Mutating a minibinder against a glutathione S-transferase family protein

The target is a glutathione S-transferase family protein from Gammaproteobacteria.

Target sequence: MKIYGSLTSPYVRRLRILLASTPYDFENTNIFGSDREKLKSVNPTLKIPMFEDTDNTNLPLLLDSNLAFEYVQEVLDLAPLNWQEKNDLALINSCNDSLVNMMILKRSAVDTSEDKLYFNIQRERSEATFSYFDSKLGEGGLTEWNYVTISLLVLIEWAGFRNLYDFSKQKNILEFIERNQSQLGVSETSPVE

Starting binder sequence: GPDIEAMDAQQLQNYVMDVEENGADGLSVVSFTQTNKVDTITRTVTFKDEDGEETEYVLEFER

Computed backbone of the complex, before any changes:
């Protein structure tokens, strides 16, 4: 199995942690730099991760992290997510997309601090999402180490690293991050020291 | 620059990120790959300096 992606992408890091106990290859791919022109011919989304299984010649290059997760879950016979876990993953993905979009707008020299409908919705979504997970953690939820909790840890660490959200008041989230530092793949892929 | 061959896996990850994002030590990243095996992780990085000289490092880490 091979992952193409950047060292700092949260969607890429989810797969690197998911595969941490399994043989896999990783290739750093810079879509904001020199590799973007090369990618146009094979991936019209211009997004990372991309995923392949070199031992399965019938598998096309997978162009989406959720497709890569579905494939890995099938091949490794991982426990399926229940409907609540699927909803939780959808919340994480929606918040992650919002913060990625805000980061790209900032890199494009857009003032995202303005009182605009789009920016307000992204900030409100992020606040509601992290408050939901902080409360769920405080009630003793999310105790299993699976793609949901991997994706949550990765989102939080990346959002903190990029200064996209201040977790200083989210105490249960901070405890969750601390207690999962020993999970395989977490430290070796961390964007933080 | 730092002693790259003495780095652990997390130190190498963070150094390569610092080179790629900030141009640390006047370097750029030509390639970074990882092979994850049962007992070992191999990371191969190629840096390019300001003169265009490329240097490859191959580091192995135990799991």
């Amino acid at each position: 199995m091979k992952i193409y992606g950047s060292l700092t992408s949260p969607y890429v890091r989810r797969l690197r942690i998911l595969l941490a106990s399994t043989p896999y290859d990783f290739e750093n791919t810079n879509i904001f730099g020199s590799d973007r022109e090369k990618l146009k011919s094979v991936n019209p989304t211009l997004k990372i991760p991309m995923f392949e299984d070199t031992d399965n010649t019938n598998l096309p290059l997978l162009l989406d992290s959720n497709l890569a997760f579905e494939y890995v879950q099938e091949v490794l016979d991982l426990a399926p997510l229940n409907w609540q876990e699927k909803n939780d993953l959808a919340l994480i993905n929606s918040c992650n997309d919002s913060l990625v979009n805000m980061m790209i707008l900032k890199r494009s020299a857009v003032d995202t601090s303005e009182d605009k409908l789009y920016f307000n919705i992204q900030r409100e979504r992020s606040e509601a999402t992290f408050s939901y997970f902080d409360s769920k953690l405080g009630e003793g939820g999310l105790t299993e180490w699976n793609y949901v909790t991997i994706s949550l840890l990765v989102l939080i660490e990346w959002a903190g690293f990029r200064n996209l959200y201040d977790f200083s008041k989210q105490k249960n989230i901070l405890e969750f991050i601390e207690r999962n530092q020993s999970q395989l793949g977490v430290s070796e892929t961390s964007p933080v020291e | 620059g730092p002693d790259i061959e003495a780095m652990d896996a997390q130190q190498l990850q963070n150094y390569v990120m610092d080179v790629e994002e900030n141009g640390a030590d006047g370097l750029s990243v030509v390639s970074f790959t990882q092979t994850n095996k049962v007992d070992t992780i191999t990371r191969t990085v190629t840096f390019k300096d300001e003169d265009g000289e490329e240097t490859e490092y191959v580091l192995e880490f135990e799991r």

Every structure and outcome here is a computed prediction, with nothing measured in a lab.

1. Can I41L be regarded as beneficial for engaging the target? Result: Yes, it is predicted to help. On the binder's second strand, Ile41 only grazes target Glu188, whereas leucine rests against it. Moving the side chain's branch outward probably improves the fit. This mutant becomes the running best.

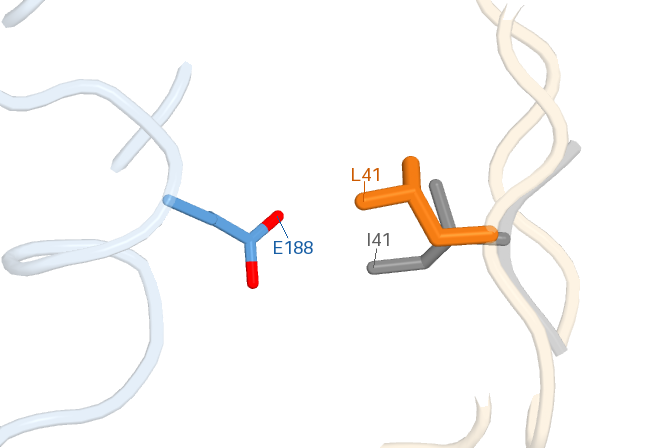
I41L beside target Glu188, with the old side chain gray, the new one orange and the target blue. Throughout, dashed lines are the polar contacts of just the one model drawn; the text follows the consensus of the predictions, so the two can differ.

2. Would F32L with R63M hurt the binder's grip? Result: Yes, predicted binding weakens. Phe32, on the binder's first strand, lies against target Leu7, Phe26 and Asn28, and leucine no longer reaches Phe26. At the binder's tail, methionine gives up arginine's hydrogen bond to the backbone of target Ala20. Either loss could matter, and neither mutation is kept.

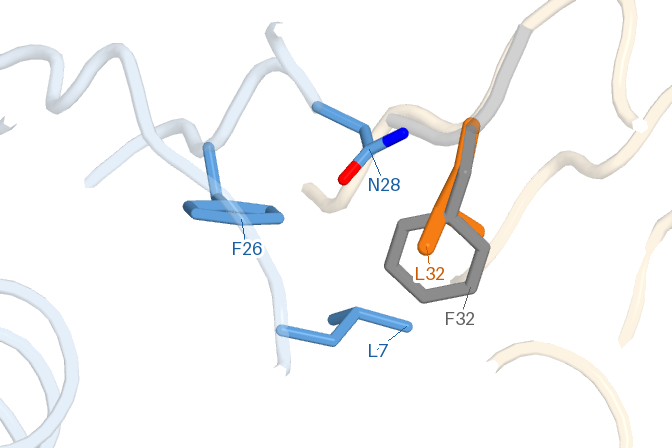
F32L with target Leu7, Phe26 and Asn28.

3. What verdict would you give Q13W with T33L? Result: Unfavourable; predicted binding falls sharply. In the running best, Gln13 on the binder's helix hydrogen-bonds to target Leu7, Arg16 and Thr189, while Thr33 on its first strand touches target Glu27. The mutant cannot be placed reliably on the target, so its contacts are unknown. Tryptophan may be too bulky, but the mutations are tested together, and both are dropped.

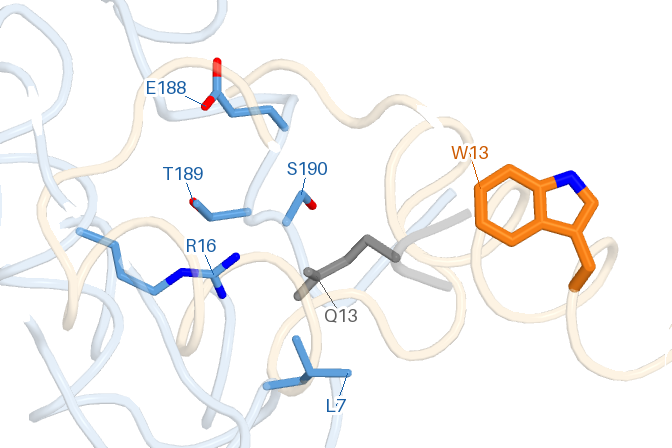
Q13W laid onto the earlier design's pose, near target Leu7, Arg16 and Thr189.

4. Does F32A benefit target engagement? Result: No, it is predicted to be detrimental. Alanine preserves the backbone hydrogen bond with target Asn28 but loses the packing against Leu7 and Phe26. A methyl group seems too small to cover this hydrophobic patch, so the binder keeps Phe32.

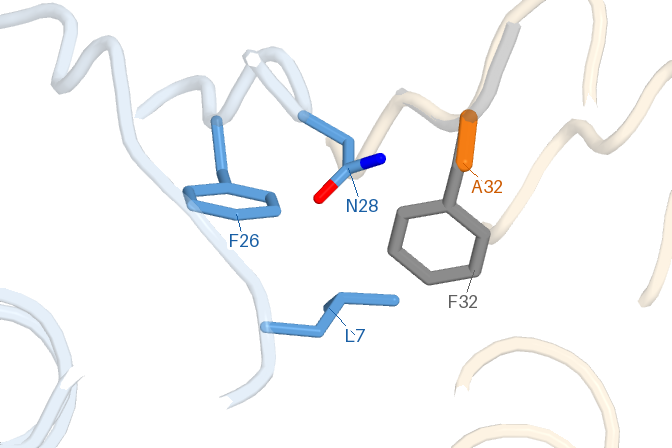
F32A with target Leu7, Phe26 and Asn28.

5. Would T35H loosen the binder's hold? Result: No, binding is expected to hold steady. Threonine and histidine both hydrogen-bond to target Asp25 from the binder's first strand, which suggests that either polar side chain can do the job. Thr35 stays.

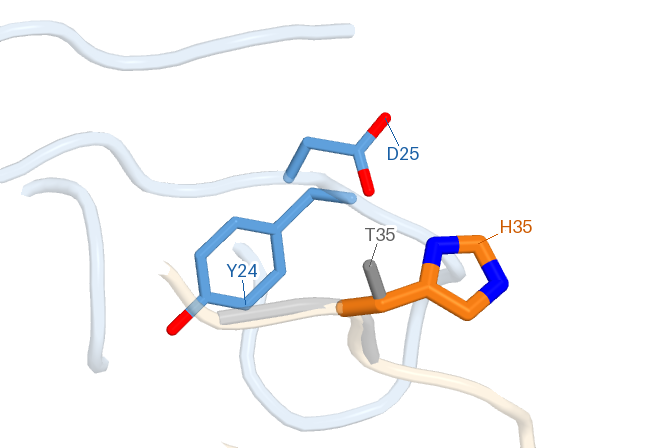
T35H with target Tyr24 and Asp25.

6. What is the verdict on L41Y? Result: Unfavourable; modelled binding drops steeply. Tyrosine still contacts target Glu188, but binder Gln13 loses its hydrogen bonds to target Leu7 and Arg16, and binder Gln10 leaves target Ser187. New hydrogen bonds elsewhere do not compensate. The larger ring may disturb how the helix sits, and Leu41 is retained.

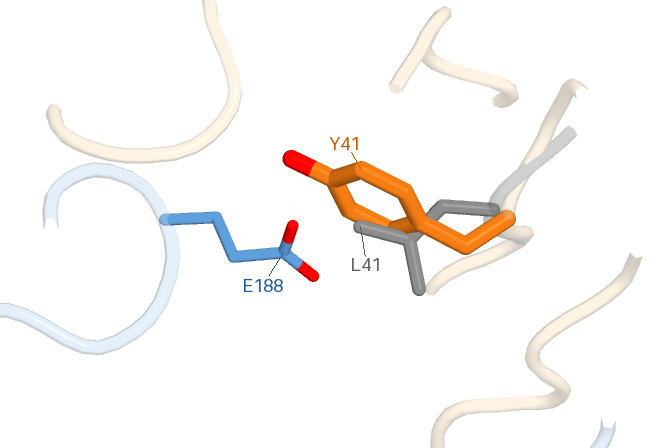
L41Y beside target Glu188.

7. Can V29F be counted as beneficial? Result: No, it is predicted to be inconsequential. Val29, on the binder's first strand, has no stable target contact, while phenylalanine reaches target Leu7, Phe26 and Asn28. However, binder Gln13 and Met17 lose contacts with that same Leu7. The gains and losses may cancel, and the mutation is left out.

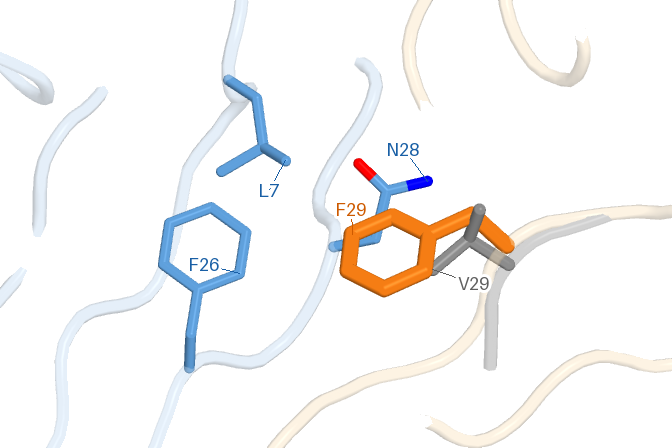
V29F with target Leu7, Phe26 and Asn28, the old binder laid onto the new pose.

8. Would V16M with Q34Y hurt the grip on the target? Result: Yes, predicted binding weakens greatly. Met16 on the binder's helix touches target Leu7, as valine does. Tyr34 on its first strand keeps glutamine's hydrogen-bond partners and adds packing against target Tyr24. Yet binder Gln13 loses its bonds to the backbone of target Leu7 and Thr189. Extra bulk at either site could be responsible, and neither mutation is kept.

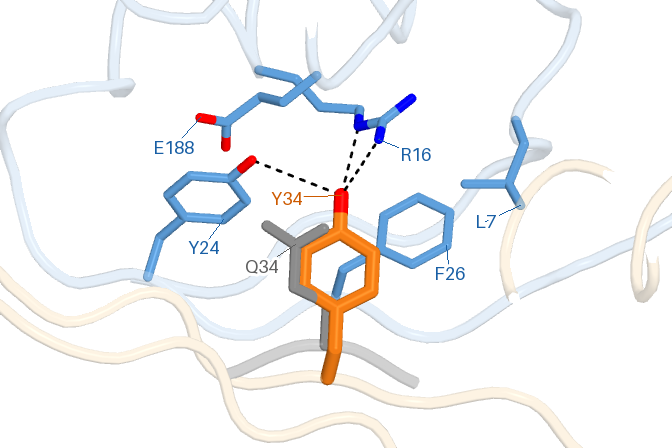
Q34Y with target residues including Arg16, Tyr24 and Phe26.

9. How would you judge R63M alone? Result: Neutral; predicted binding is flat. The binder's last residue trades its hydrogen bond to target Ala20 for packing against target Leu184. That bond appears dispensable, which points to F32L as the likelier cause of the decline in mutant 2. The running best is unchanged.

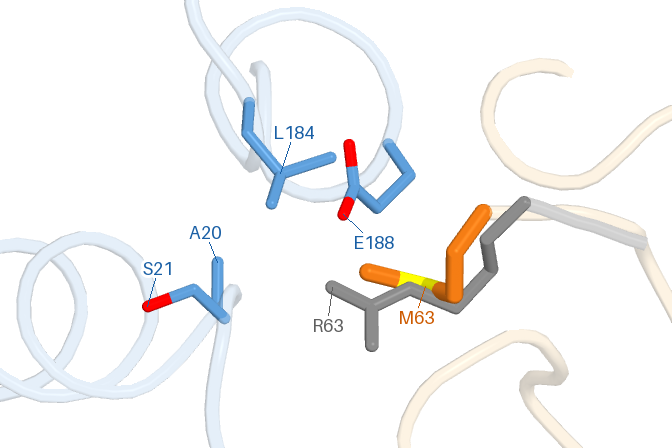
R63M with target Ala20, Ser21, Leu184 and Glu188.

10. Is Q13L beneficial for engaging the target? Result: No, it is predicted to be highly detrimental. Glutamine's amide hydrogen-bonds to target Arg16 and the backbone of Leu7 and Thr189. Leucine's side chain cannot form such bonds and simply rests against Leu7, while binder Gln10 and Val16 also lose contacts. Gln13 appears to anchor the helix, and it stays.

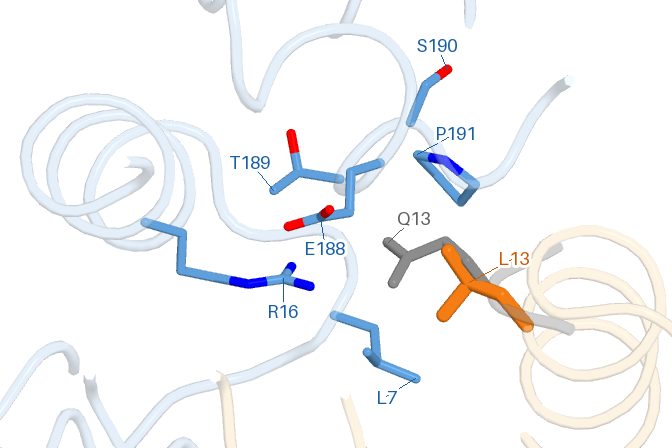
Q13L with target residues including Leu7, Arg16 and Thr189.

11. Would R63T weaken the binder's grip? Result: No, modelled binding stays about level. Threonine loses the bond to target Ala20 and only brushes Leu184, while binder Arg43 gains a salt bridge to target Glu188. The tail again looks tolerant, but the mutation is not carried forward.

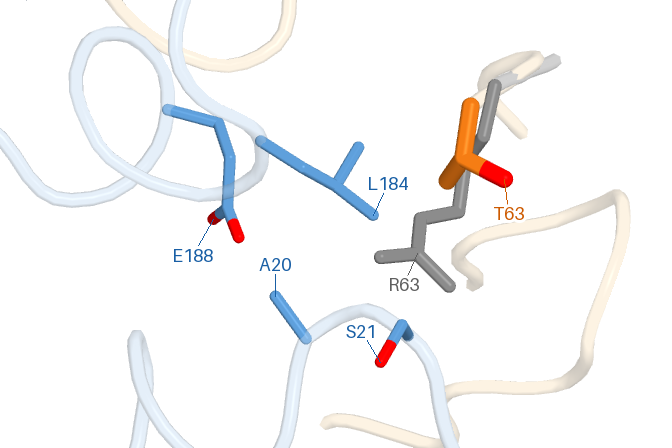
R63T with target Ala20, Ser21, Leu184 and Glu188.

12. What verdict does M17I earn? Result: Favourable; predicted binding goes up. On the binder's helix, isoleucine keeps methionine's contacts with target Leu7, Thr8 and Pro191 but not Phe161. Binder Ala9 now meets target Glu188, while binder Gln34 loses its bond to target Arg16. These contacts do not clearly explain the gain, though a stiffer side chain may suit the site. This is the new running best.

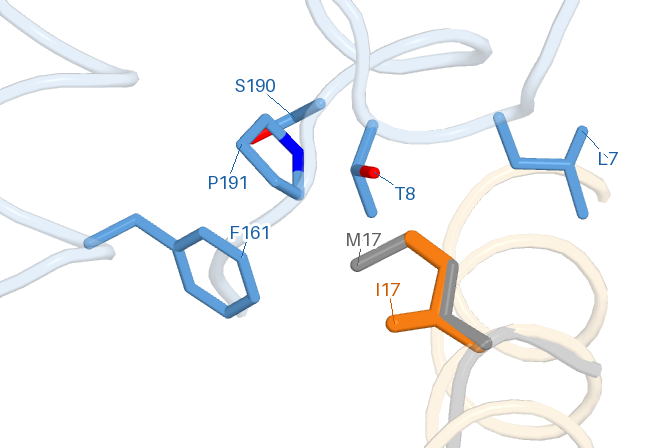
M17I with target residues including Leu7, Thr8, Phe161 and Pro191.

13. Can N36D be regarded as helpful? Result: No, it is predicted to do great harm. Asn36, on the binder's first strand, hydrogen-bonds to the backbone of target Ala20 and Thr22. Aspartate retains the backbone pairing with target Tyr24 but loses those bonds, presumably because it lacks the amide's hydrogen-bond donor. It also puts a negative charge near target Glu188. The mutation is dropped.

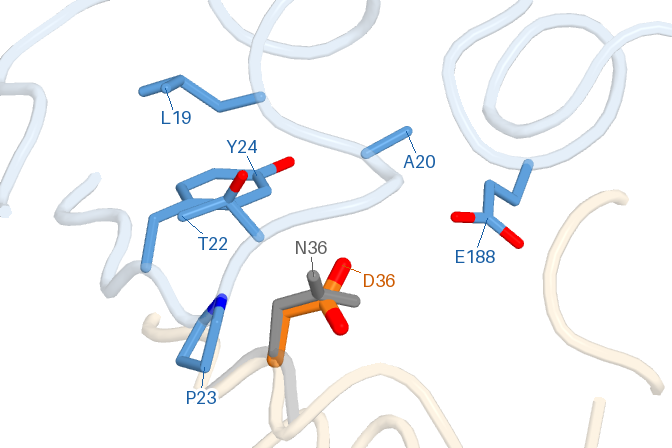
N36D with target residues including Ala20, Thr22, Tyr24 and Glu188.

14. Would N36K hurt the hold on the target? Result: Yes, it is expected to weaken binding. Lysine keeps asparagine's backbone partners and adds target Leu19, but binder Ala9 and Gln10 lose contacts with target Glu188, Ser187 and Val192. A donor alone seems insufficient, perhaps because the longer side chain shifts the binder. Asn36 remains.

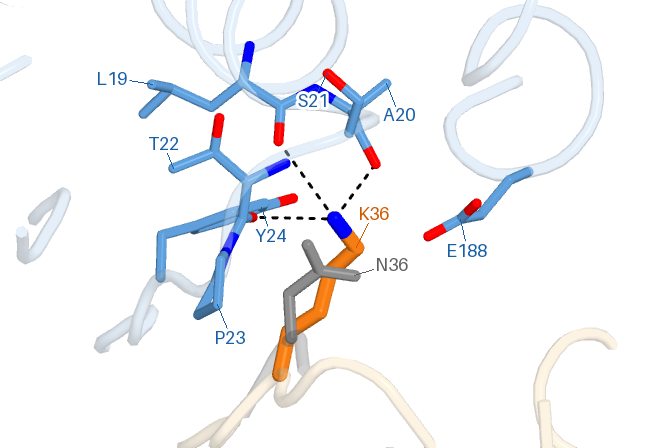
N36K with target residues including Leu19, Ala20, Thr22 and Tyr24.

15. What verdict would you give N14A with R63Q? Result: Favourable; computed binding rises. On the binder's helix, Ala14 replaces a hydrogen bond to target Val192 with packing, and binder Gln10 and Gln11 settle against target Glu193. At the tail, Gln63 still touches target Leu184 but gives up arginine's links to Ala20 and Glu188. Alanine may let the target's end lie closer, although neither mutation is tested alone. Both enter the running best.

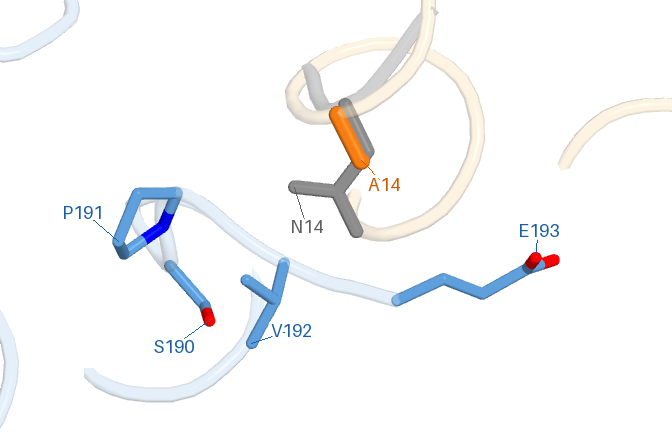
N14A with target Ser190, Pro191, Val192 and Glu193.

16. Does N36M with Q63M benefit engagement? Result: No, the pair is predicted to be strongly detrimental. Binder Met36 contacts target Pro23 and Tyr24 but loses asparagine's hydrogen bonds, even the backbone pairing, and binder Thr35 loses its bond to target Asp25. Residue 63 of the binder switches from target Leu184 to Glu188. The tail's earlier tolerance of methionine suggests, without proving, that N36M is the cause. Neither is kept.

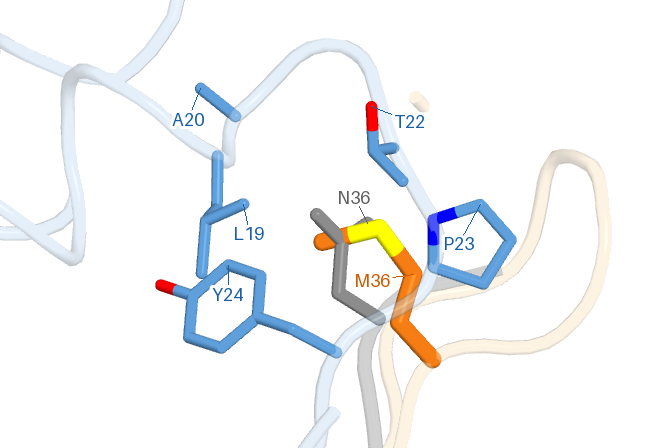
N36M with target residues including Ala20, Thr22, Pro23 and Tyr24.

The best design overall is mutant 15, carrying N14A, M17I, I41L and R63Q. It ranks far above the start in predicted binding, and its interface is modelled with confidence.

Final binder sequence: GPDIEAMDAQQLQAYVIDVEENGADGLSVVSFTQTNKVDTLTRTVTFKDEDGEETEYVLEFEQ

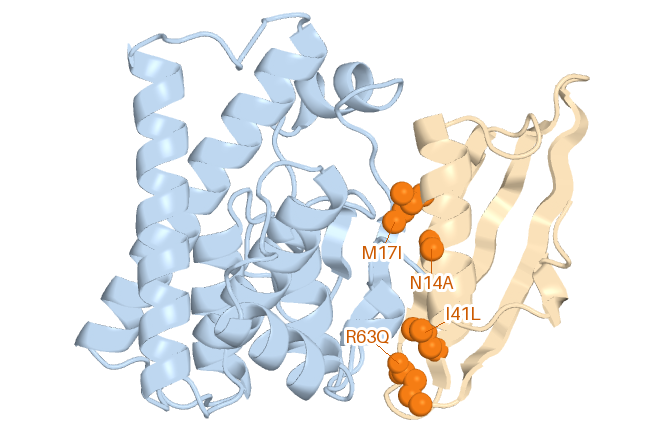
The final complex, with the target pale blue, the binder pale orange and side chains that differ from the start as orange spheres.

For this target, the predictions favour a binder strand paired with target Tyr24, Phe26 and Asn28, alongside a helix that meets Leu7 and the target's C-terminal stretch. The binder's main anchors appear to be the amides of Gln13 and Asn36, which bond to the target's backbone, and the aromatic ring of Phe32. Medium-sized hydrophobic side chains are preferred at binder positions 17 (isoleucine) and 41 (leucine), and Ala14 with Gln63 is favoured as a pair. Position 35 accepts either threonine or histidine, and position 63 tolerates varied chemistry.

The predictions argue against leucine at binder position 13, shrinking Phe32, either charge at 36, tyrosine at 41, and enlarging 16 and 34 together. In these models, extra local contacts bring no benefit when Gln13 loses its hydrogen bond to target Leu7.